# Designing an antibody against ribosomal protein uS17

Target, small ribosomal subunit protein uS17 from Anaeromyxobacter sp.: MERGNRKSRIGVVVSNKMAKTVVVKVERRVADPKYGKIVKRAEKYKAHDENNACQIGDKVRIVETRPMSKDKRWRIAETLEKAEV

Starting antibody Fv: VH: EVQLQESGPSLVKPSQTLSLTCSVTGDSVTRGFWSWIRKFPGNKLEYMGYIDSGGDTDYHPSLKSRISITRDTSKNQHYLQLSSVTTEDTATYYCANLLRHYWGEGTLVTVSA VL: DIVLTQSPATLSVTPGDSVSLSCRASQSVEAFLHWYQQKSHESPRLLIKYASESVSGIPSRFSGSGSGTDFTLSINSVETEDFGMYFCQQDSYLPSTFGGGTKLEIK

Computed backbone of the complex, before any changes:
Amino acid sequence: MERGNRKSRIGVVVSNKMAKTVVVKVERRVADPKYGKIVKRAEKYKAHDENNACQIGDKVRIVETRPMSKDKRWRIAETLEKAEV
Amino acid sequence: EVQLQESGPSLVKPSQTLSLTCSVTGDSVTRGFWSWIRKFPGNKLEYMGYIDSGGDTDYHPSLKSRISITRDTSKNQHYLQLSSVTTEDTATYYCANLLRHYWGEGTLVTVSA
Amino acid sequence: DIVLTQSPATLSVTPGDSVSLSCRASQSVEAFLHWYQQKSHESPRLLIKYASESVSGIPSRFSGSGSGTDFTLSINSVETEDFGMYFCQQDSYLPSTFGGGTKLEIK
């Protein structure tokens, strides 16, 4: 299978307890197929943070990458907003 | 302040390998996604490929057989090699971190006999 | 690959006119669409990020709209320094792709 077209997501850091790894919560808006109503869904992703620079509450952009571990297929690409306080 | 600077030859002969260096200051080449873009005469832009923070690469399919992007973290540089060039590879080459919207100044490379 | 189609290819206007440049994506890029200006012998300059977000240092006459597949860059009251090339660029999927560009020129 040819590699390409890696997805990009935006979310908020909810954990930074692991070395070079953060957990990012990504909310998506999806239509409820039964009623057509827009609802929010949330997923958590482990993302690589090479410099341990992310803090809980940071709004970040993550990008799919080659798997770095069983659960880590994302990297921090950009910090969009730093956490307050 | 983040600065990117391309360097390398401005004239390359057909069939040779084009080699360019991107020197990064104000940020670490180990962070983010570091990429090469070229602009052809006629103002068309082509995203050639990138090297990510883990050292993995992904390339434009049309270049896959002739392109290599690498880095040297101790020098904070990343590199483009494009083999078997033809006159159609004449372009201005930019290094960039497009996800963070940083661009180098660009360097014109002419492929001519 | 996601193809970005820009129209028109060339737009000839008089300073003071207001214009709109179009970018259409072959599939949804959500809001991950950015606009660049490039003048001769210069690097691309970011004008609008994430379809409609302003960029520090960019005159307010530049604005962006759209989401999904249809995007517009608007320039209110074009000034002489605005002439040049305009590119849209998506990074919803990597590798990123660029539109073919719109040349804004003086009439």
């Amino acid at each position: 299978m040819e590699r390409g077209n890696r997805k990009s997501r935006i979310g908020v850091v909810v954990s930074n307890k692991m070395a070079k790894t953060v957990v990012v919560k990504v909310e998506r808006r999806v239509a409820d197929p039964k009623y057509g109503k827009i609802v929010k869904r949330a997923e958590k992703y482990k993302a690589h943070d090479e410099n341990n620079a992310c803090q809980i509450g940071d709004k970040v952009r993550i990008v799919e990458t080659r798997p770095m571990s069983k659960d880590k297929r994302w990297r921090i690409a950009e910090t969009l907003e730093k956490a307050e306080v | 302040e983040v600065q990117l600077q391309e360097s390398g030859p401005s004239l390359v002969k057909p069939s040779q390998t084009l080699s360019l260096t991107c020197s990064v200051t104000g940020d670490s080449v180990t962070r983010g996604f570091w990429s090469w873009i070229r602009k052809f005469p006629g103002n068309k832009l082509e995203y050639m490929g990138y090297i990510d923070s883990g050292g993995d690469t992904d390339y434009h399919p049309s270049l896959k057989s002739r392109i290599s992007i690498t880095r040297d973290t101790s020098k904070n540089q990343h590199y483009l090699q494009l083999s078997s060039v033809t006159t159609e590879d004449t372009a201005t080459y930019y290094c960039a971190n497009l996800l963070r919207h940083y661009w180098g100044e660009g360097t014109l490379v002419t492929v001519s006999a | 690959d996601i193809v970005l189609t820009q129209s028109p290819a060339t737009l000839s206007v008089t300073p003071g006119d207001s214009v709109s440049l179009s970018c259409r994506a072959s599939q949804s890029v959500e809001a991950f669409l950015h606009w660049y200006q490039q003048k001769s012998h210069e690097s691309p300059r970011l004008l609008i990020k994430y379809a409609s977000e302003s960029v520090s240092g960019i005159p307010s006459r530049f604005s962006g709209s759209g989401s999904g597949t249809d995007f517009t860059l608007s320039i209110n009251s074009v000034e002489t320094e605005d002439f040049g090339m305009y590119f849209c660029q998506q990074d919803s999927y990597l590798p990123s792709t660029f539109g073919g560009g719109t040349k804004l020129e003086i009439k």

The site is a largely basic patch of strands and loops. At the start, VH faces target Arg6, Arg66, Arg75 and Ala77, while VL covers Asn5 to Ile10, Arg61 and Leu80. Numbering is sequential along each chain, and antibody residues are marked VH or VL.

Every structure and every change in binding described here is a prediction, with nothing measured. Each design is compared with the incumbent, the best design up to that point.

## CDR-H2 and CDR-L3

Problem: What does VH D56Y do to the starting design?

Solution: The design is expected to be a stronger binder and becomes the incumbent. VH Asp56 forms a salt bridge with target Arg66, whereas the tyrosine lies against Arg75, plausibly because an aromatic face suits arginine's flat, charged end. The pose also shifts: VH Tyr50 moves its hydrogen bond from Arg6 to Arg75, and VH Phe33 reaches Arg61 and Glu78. The gain may belong to this whole rearrangement.

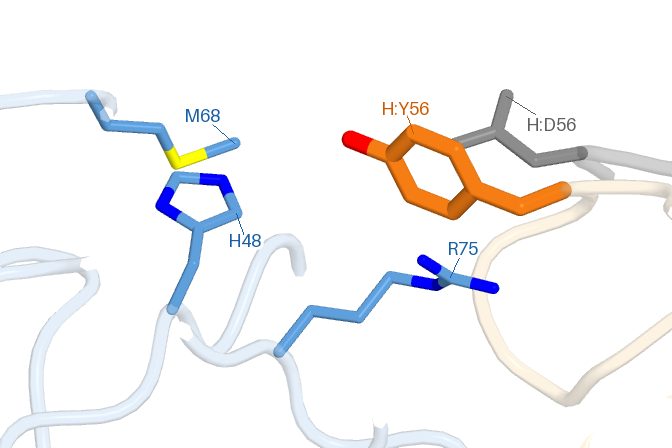
VH D56Y near target His48, Met68 and Arg75, with the old binder laid onto the new pose, the old side chain gray, the new one orange and target residues blue. The close-ups each come from a single predicted structure, whose polar contacts are dashed; the description keeps to bonds found in a majority of the models.

Problem: How does the incumbent respond to VL L94F?

Solution: A much weaker binder is expected. VL Leu94 sits against target Ser8 and Val63 and shares a backbone hydrogen bond with Arg6. With phenylalanine, the complex cannot be placed reliably. The larger ring may fit poorly in these surroundings, but there are no contacts to confirm that.

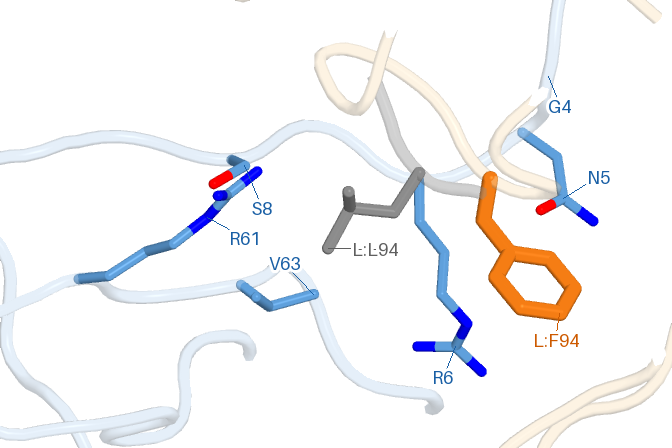
VL L94F near target Gly4, Asn5, Arg6, Ser8, Arg61 and Val63.

Problem: What follows from VH Y56Q?

Solution: This design is expected to be a far weaker binder. Glutamine is polar like the tyrosine hydroxyl, but offers target Arg75 no aromatic face, and no dependable binding mode emerges. The ring seems to matter.

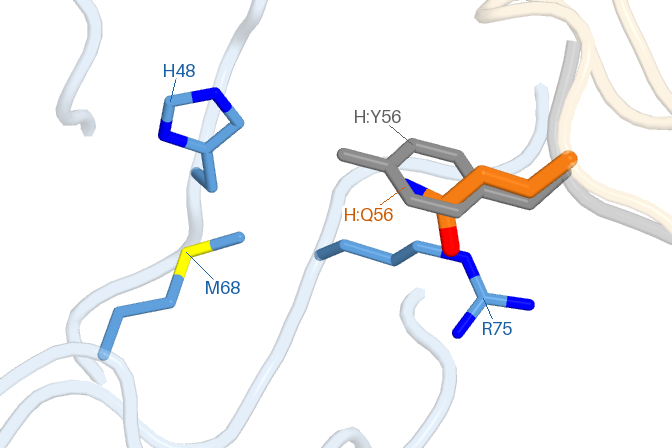
VH Y56Q laid onto the earlier pose, near target His48, Met68 and Arg75.

Problem: How does VH Y56G compare with the incumbent?

Solution: It too is expected to be a much weaker binder. Glycine removes the side chain that meets target Arg75 and makes the loop more flexible, and the docking is again uncertain. Since glutamine also does poorly, the missing ring is the simplest shared explanation.

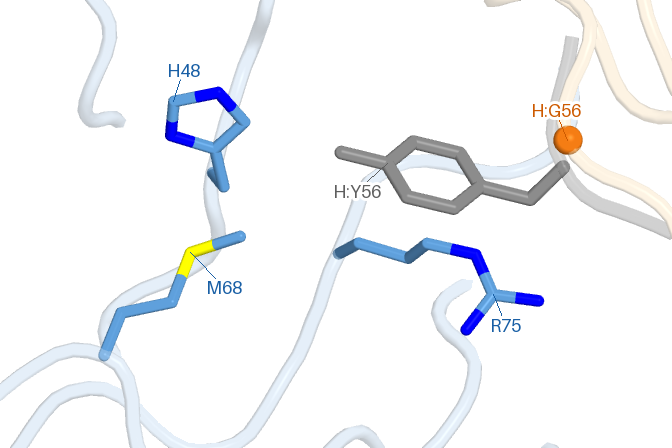
VH Y56G laid onto the earlier pose, near target His48, Met68 and Arg75.

Problem: What is the effect of VH S53L?

Solution: A stronger binder is expected, so the substitution is kept. VH Ser53 hydrogen-bonds to the backbone of target Ala77 through both its hydroxyl and its main chain. Leucine retains the main-chain bond and trades the other for packing against Ala77 and Glu78, while VH Arg31 gains a backbone bond with Thr79. Covering this strand appears to outweigh losing the VH Tyr50 bond to Arg75 and the VL Asp91 salt bridge with Arg61.

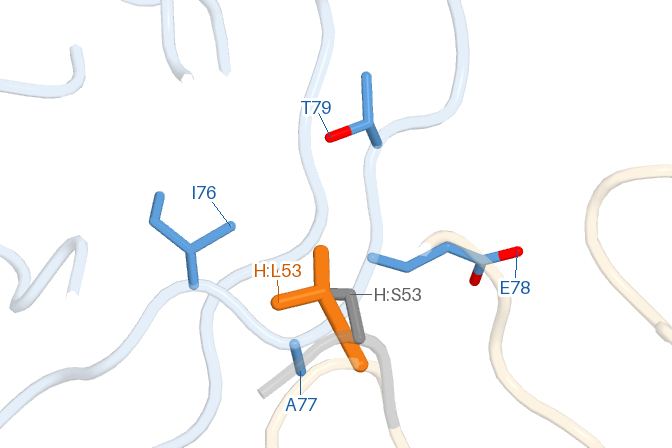
VH S53L near target Ile76, Ala77, Glu78 and Thr79.

Problem: What happens with VH D52Y + VH L99M + VL S92W?

Solution: The combination is expected to be a far weaker binder, and its position on the target is unresolved. In the incumbent, VH Asp52 pairs with the charge of target Arg75, VH Leu99 touches Ile10, Arg61 and Leu80, and VL Ser92 hydrogen-bonds to Ser8 and Arg9. Lost charge pairing or added bulk could be responsible, but no single substitution can be blamed.

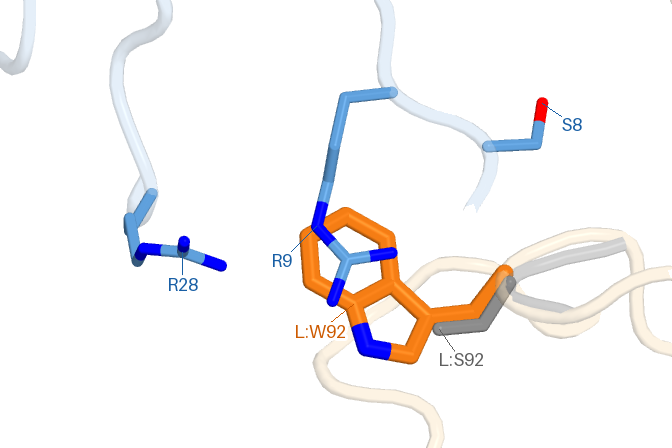
VL S92W laid onto the earlier pose, near target Ser8, Arg9 and Arg28.

## CDR-L1, CDR-L3 and the VH loops

Problem: What does VL F32Y change?

Solution: The design is expected to be a stronger binder and takes over as incumbent. VL Phe32 rests against target Arg9. Tyrosine preserves that contact, extends it to Ile10 and hydrogen-bonds to the Ile10 backbone. The salt bridge between VL Asp91 and Arg61 also returns. The added hydroxyl probably anchors a ring that was already well placed.

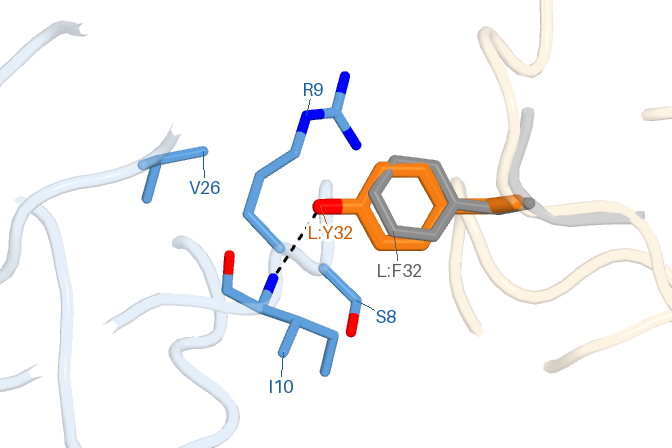
VL F32Y near target Ser8, Arg9, Ile10 and Val26.

Problem: How does VH G32S + VL A31R + VL L94F fare?

Solution: The expectation is a much weaker binder. VH Ser32 gains a hydrogen bond to target Glu78, which glycine only grazes. However, VL Arg31 brings a positive charge near Arg29, where alanine had no steady contact, and VL Phe94 lacks leucine's contacts with Ser8 and Val63. VH Leu53 also loses its backbone bond with Ala77. Repulsion and poorer packing may both contribute.

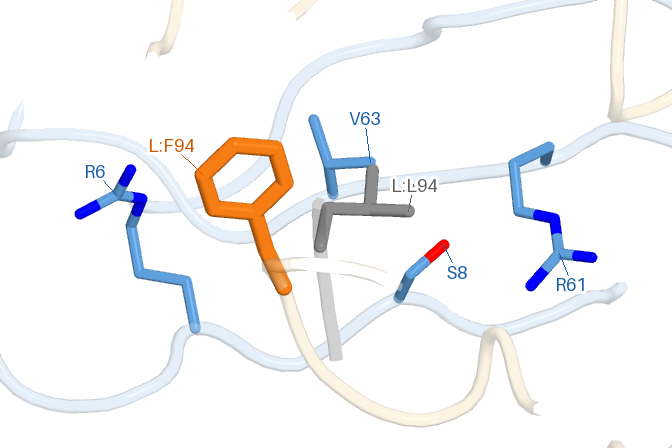
VL L94F near target Arg6, Ser8, Arg61 and Val63.

Problem: What does VL L94F do alone, now that the incumbent has VH Leu53 and VL Tyr32?

Solution: It is expected to give a weaker binder. VL Phe94 keeps the backbone bond with target Arg6, but leans against that residue instead of Ser8 and Val63. VH Phe33 loses touch with Arg61, and new contacts elsewhere, including a salt bridge from VH Arg100 to Glu78, apparently do not compensate. The ring seems unable to take leucine's place in this setting.

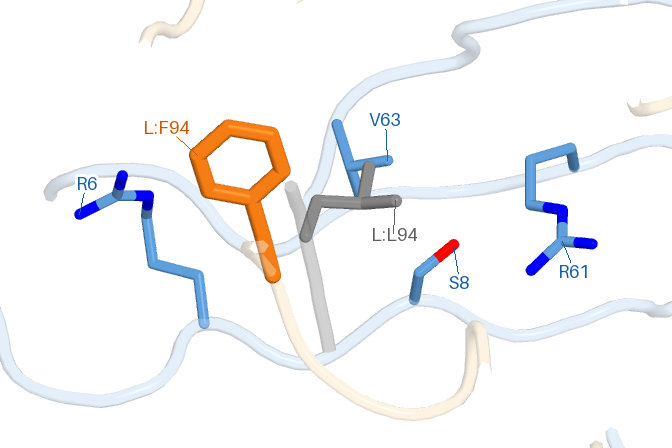
VL L94F near target Arg6, Ser8, Arg61 and Val63.

Problem: What comes of VH F33S + VH L53Y + VL E30W?

Solution: The design is expected to be about as strong a binder as the incumbent, which stays. VH Ser33 replaces ring contacts at target Arg61, Ala77 and Glu78 with hydrogen bonds to the last two. VH Tyr53 keeps the Ala77 backbone bond and reaches Asp49, Asn51 and Ile76. VL Trp30 exchanges salt bridges with Arg9 and Arg28 for packing against them and Val26. Gains and losses may cancel, though their separate sizes are unknown.

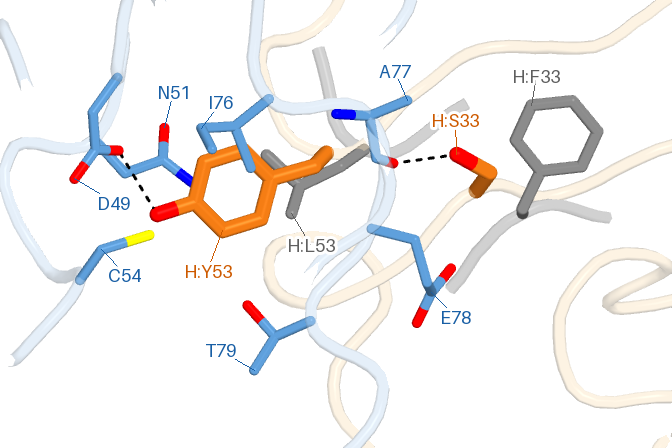
VH L53Y and VH F33S near target Asp49, Asn51, Cys54, Ile76, Ala77, Glu78 and Thr79.

Problem: What does VH G32S do by itself?

Solution: Predicted binding is essentially unchanged, and the incumbent remains. Glycine brushes target Ala77 and Glu78, while serine only brushes Glu78 and forms no hydrogen bond here. The small side chain seems to be tolerated without adding anything.

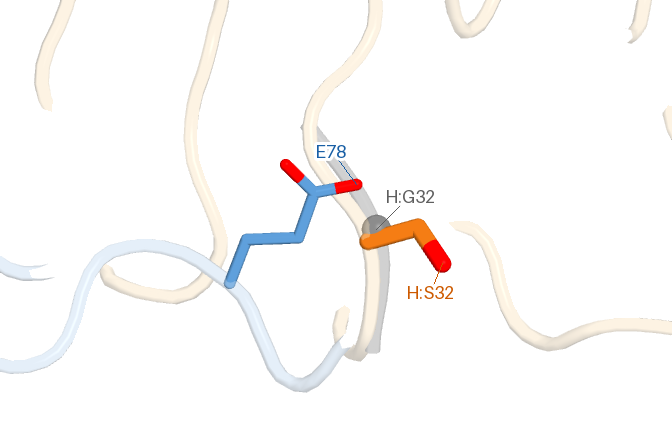
VH G32S near target Glu78.

Problem: What is the result of VH F33E?

Solution: The result is expected to be a weaker binder. Glutamate forms a salt bridge with target Arg61, but loses phenylalanine's contact with Ala77 and puts a negative charge beside Glu78. Where opposite target charges lie close together, attracting one can mean repelling the other, which probably happens here.

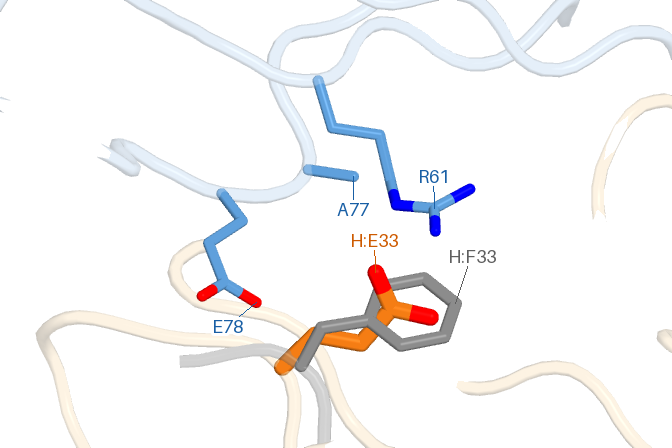
VH F33E near target Arg61, Ala77 and Glu78.

Problem: Where does VH G32S + VL L94F + VL S96L stand against the incumbent?

Solution: It is expected to be a stronger binder, and all three substitutions are carried forward. VH Ser32 hydrogen-bonds to target Glu78, and VL Phe94 now retains leucine's contacts with Ser8 and Val63 along with the Arg6 backbone bond. VH Phe33, Tyr50 and Leu53 gain hydrogen bonds to Glu78, Arg75 and Asn51 respectively, although VH Phe33 leaves Arg61 and Ala77.

Position 96 of VL has no steady target contact as either serine or leucine, so the leucine might act indirectly by helping to seat the ring. It is never tested alone, however, and the credit belongs to the combination.

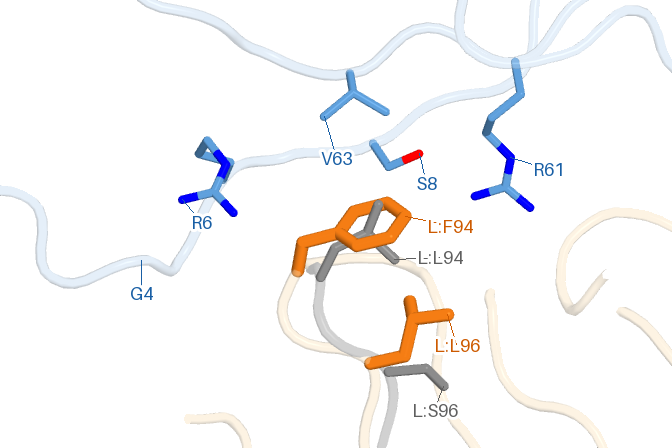
VL L94F and VL S96L near target Gly4, Arg6, Ser8, Arg61 and Val63.

## Around target Arg9, Ile10 and Glu78

Problem: How does VL Y32Q affect the incumbent?

Solution: A weaker binder is expected. VL Tyr32 now spans target Arg9, Ile10 and Arg61 while bonding to the Ile10 backbone. Glutamine still touches Ile10 and bonds to the Ser8 backbone instead, but leaves both arginines. VH Ser32 also loses its bond to Glu78. A hydrogen bond apparently cannot replace the ring's broad surface.

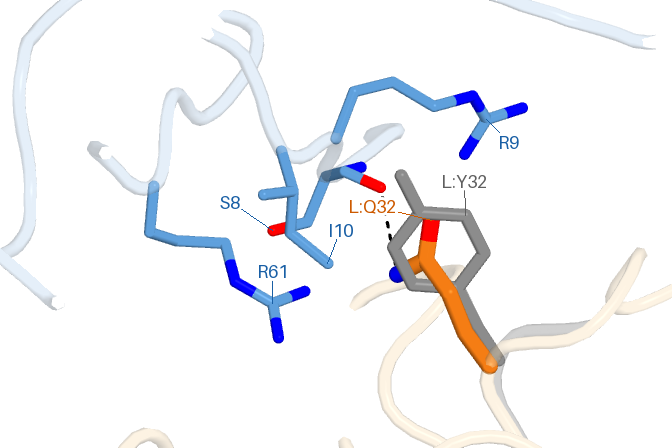
VL Y32Q near target Ser8, Arg9, Ile10 and Arg61.

Problem: What about VL Y32S?

Solution: This is also expected to be a weaker binder. Serine has a hydroxyl but makes no lasting target contact, presumably because it is too short. VL Glu30 also loses its salt bridge with target Arg9, and VL Tyr50 its bond to Arg61, suggesting that VL Tyr32 supports its neighbors.

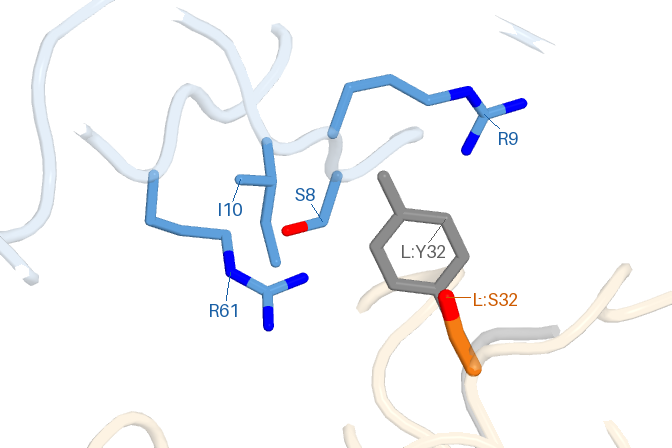
VL Y32S near target Ser8, Arg9, Ile10 and Arg61.

Problem: What does VH N97I do?

Solution: It is expected to make a far weaker binder. VH Asn97 hydrogen-bonds to target Glu78, whereas isoleucine has no polar side-chain group and scarcely reaches it. VH Phe33 and Leu53 lose their bonds to Glu78 and Asn51, and VH Tyr56 leaves His48, though VH Phe33 regains Arg61 and Ala77. The asparagine likely helps organize the polar contacts around the glutamate.

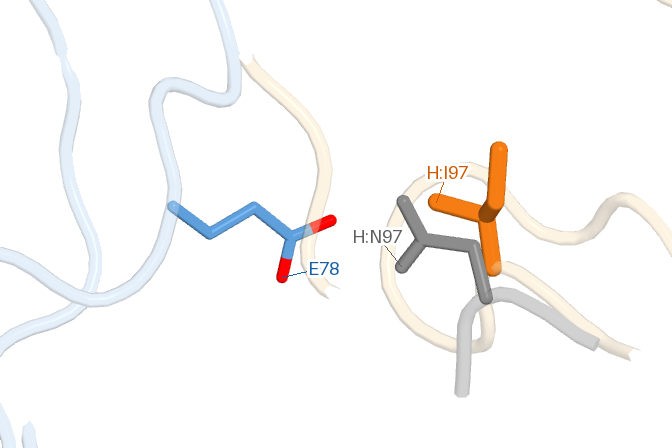
VH N97I near target Glu78.

Problem: What is the outcome of VH R31Q + VL E30D + VL P95E?

Solution: The design is expected to be neither a stronger nor a weaker binder, so the incumbent stands. VH position 31 and VL position 95 only skim the target before and after. The shorter VL Asp30 keeps the salt bridge with target Arg9 but loses Arg28, and the VH Ser32 bond to Glu78 disappears. These contacts may be dispensable, or their loss may be offset in ways the structure does not show.

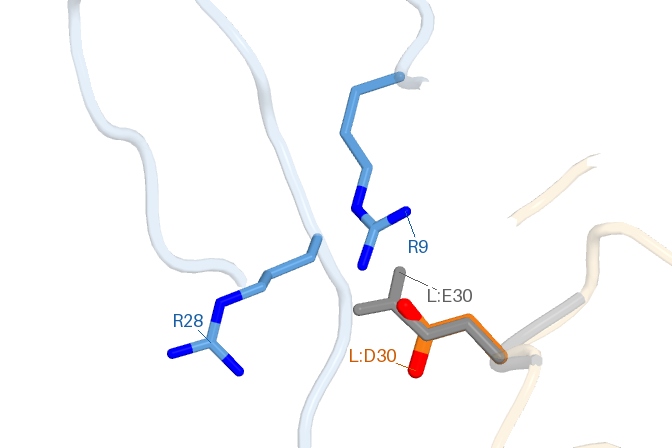
VL E30D near target Arg9 and Arg28.

## The whole interface

The best design carries VH G32S + S53L + D56Y and VL F32Y + L94F + S96L. It is expected to be a much stronger binder than the starting antibody, and its interface is predicted with confidence.

Final sequence: VH: EVQLQESGPSLVKPSQTLSLTCSVTGDSVTRSFWSWIRKFPGNKLEYMGYIDLGGYTDYHPSLKSRISITRDTSKNQHYLQLSSVTTEDTATYYCANLLRHYWGEGTLVTVSA VL: DIVLTQSPATLSVTPGDSVSLSCRASQSVEAYLHWYQQKSHESPRLLIKYASESVSGIPSRFSGSGSGTDFTLSINSVETEDFGMYFCQQDSYFPLTFGGGTKLEIK

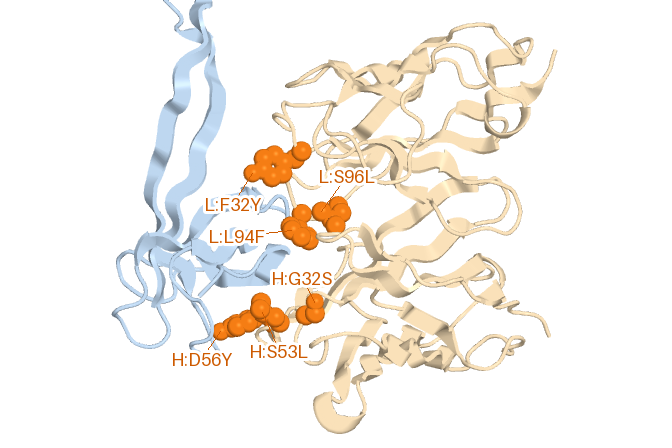
The final complex, with the target pale blue, the binder pale orange and side chains that differ from the start as orange spheres.

The predictions favor aromatic rings against this target's arginines: tyrosine at VH 56 beside Arg75, His48 and Met68, and tyrosine at VL 32 across Arg9, Ile10 and Arg61, with its hydroxyl reaching the backbone. Along Ile76 to Glu78, they favor a side chain that packs, such as leucine at VH 53, and a hydrogen-bond donor for Glu78, such as asparagine at VH 97.

The favored design also retains VH Asp52 opposite Arg75, VL Asp91 opposite Arg61, and backbone bonds from VL 92 and 94 to Ser8 and Arg6. VL 94 suits a hydrophobic side chain that reaches Ser8 and Val63, with phenylalanine favored only in the company of VH Ser32 and VL Leu96.

The predictions argue against small or flexible polar replacements for the tyrosines at VH 56 and VL 32, isoleucine at VH 97, and a negative charge at VH 33 beside Glu78. Less certainly, they also discourage a positive charge at VL 31 near Arg29.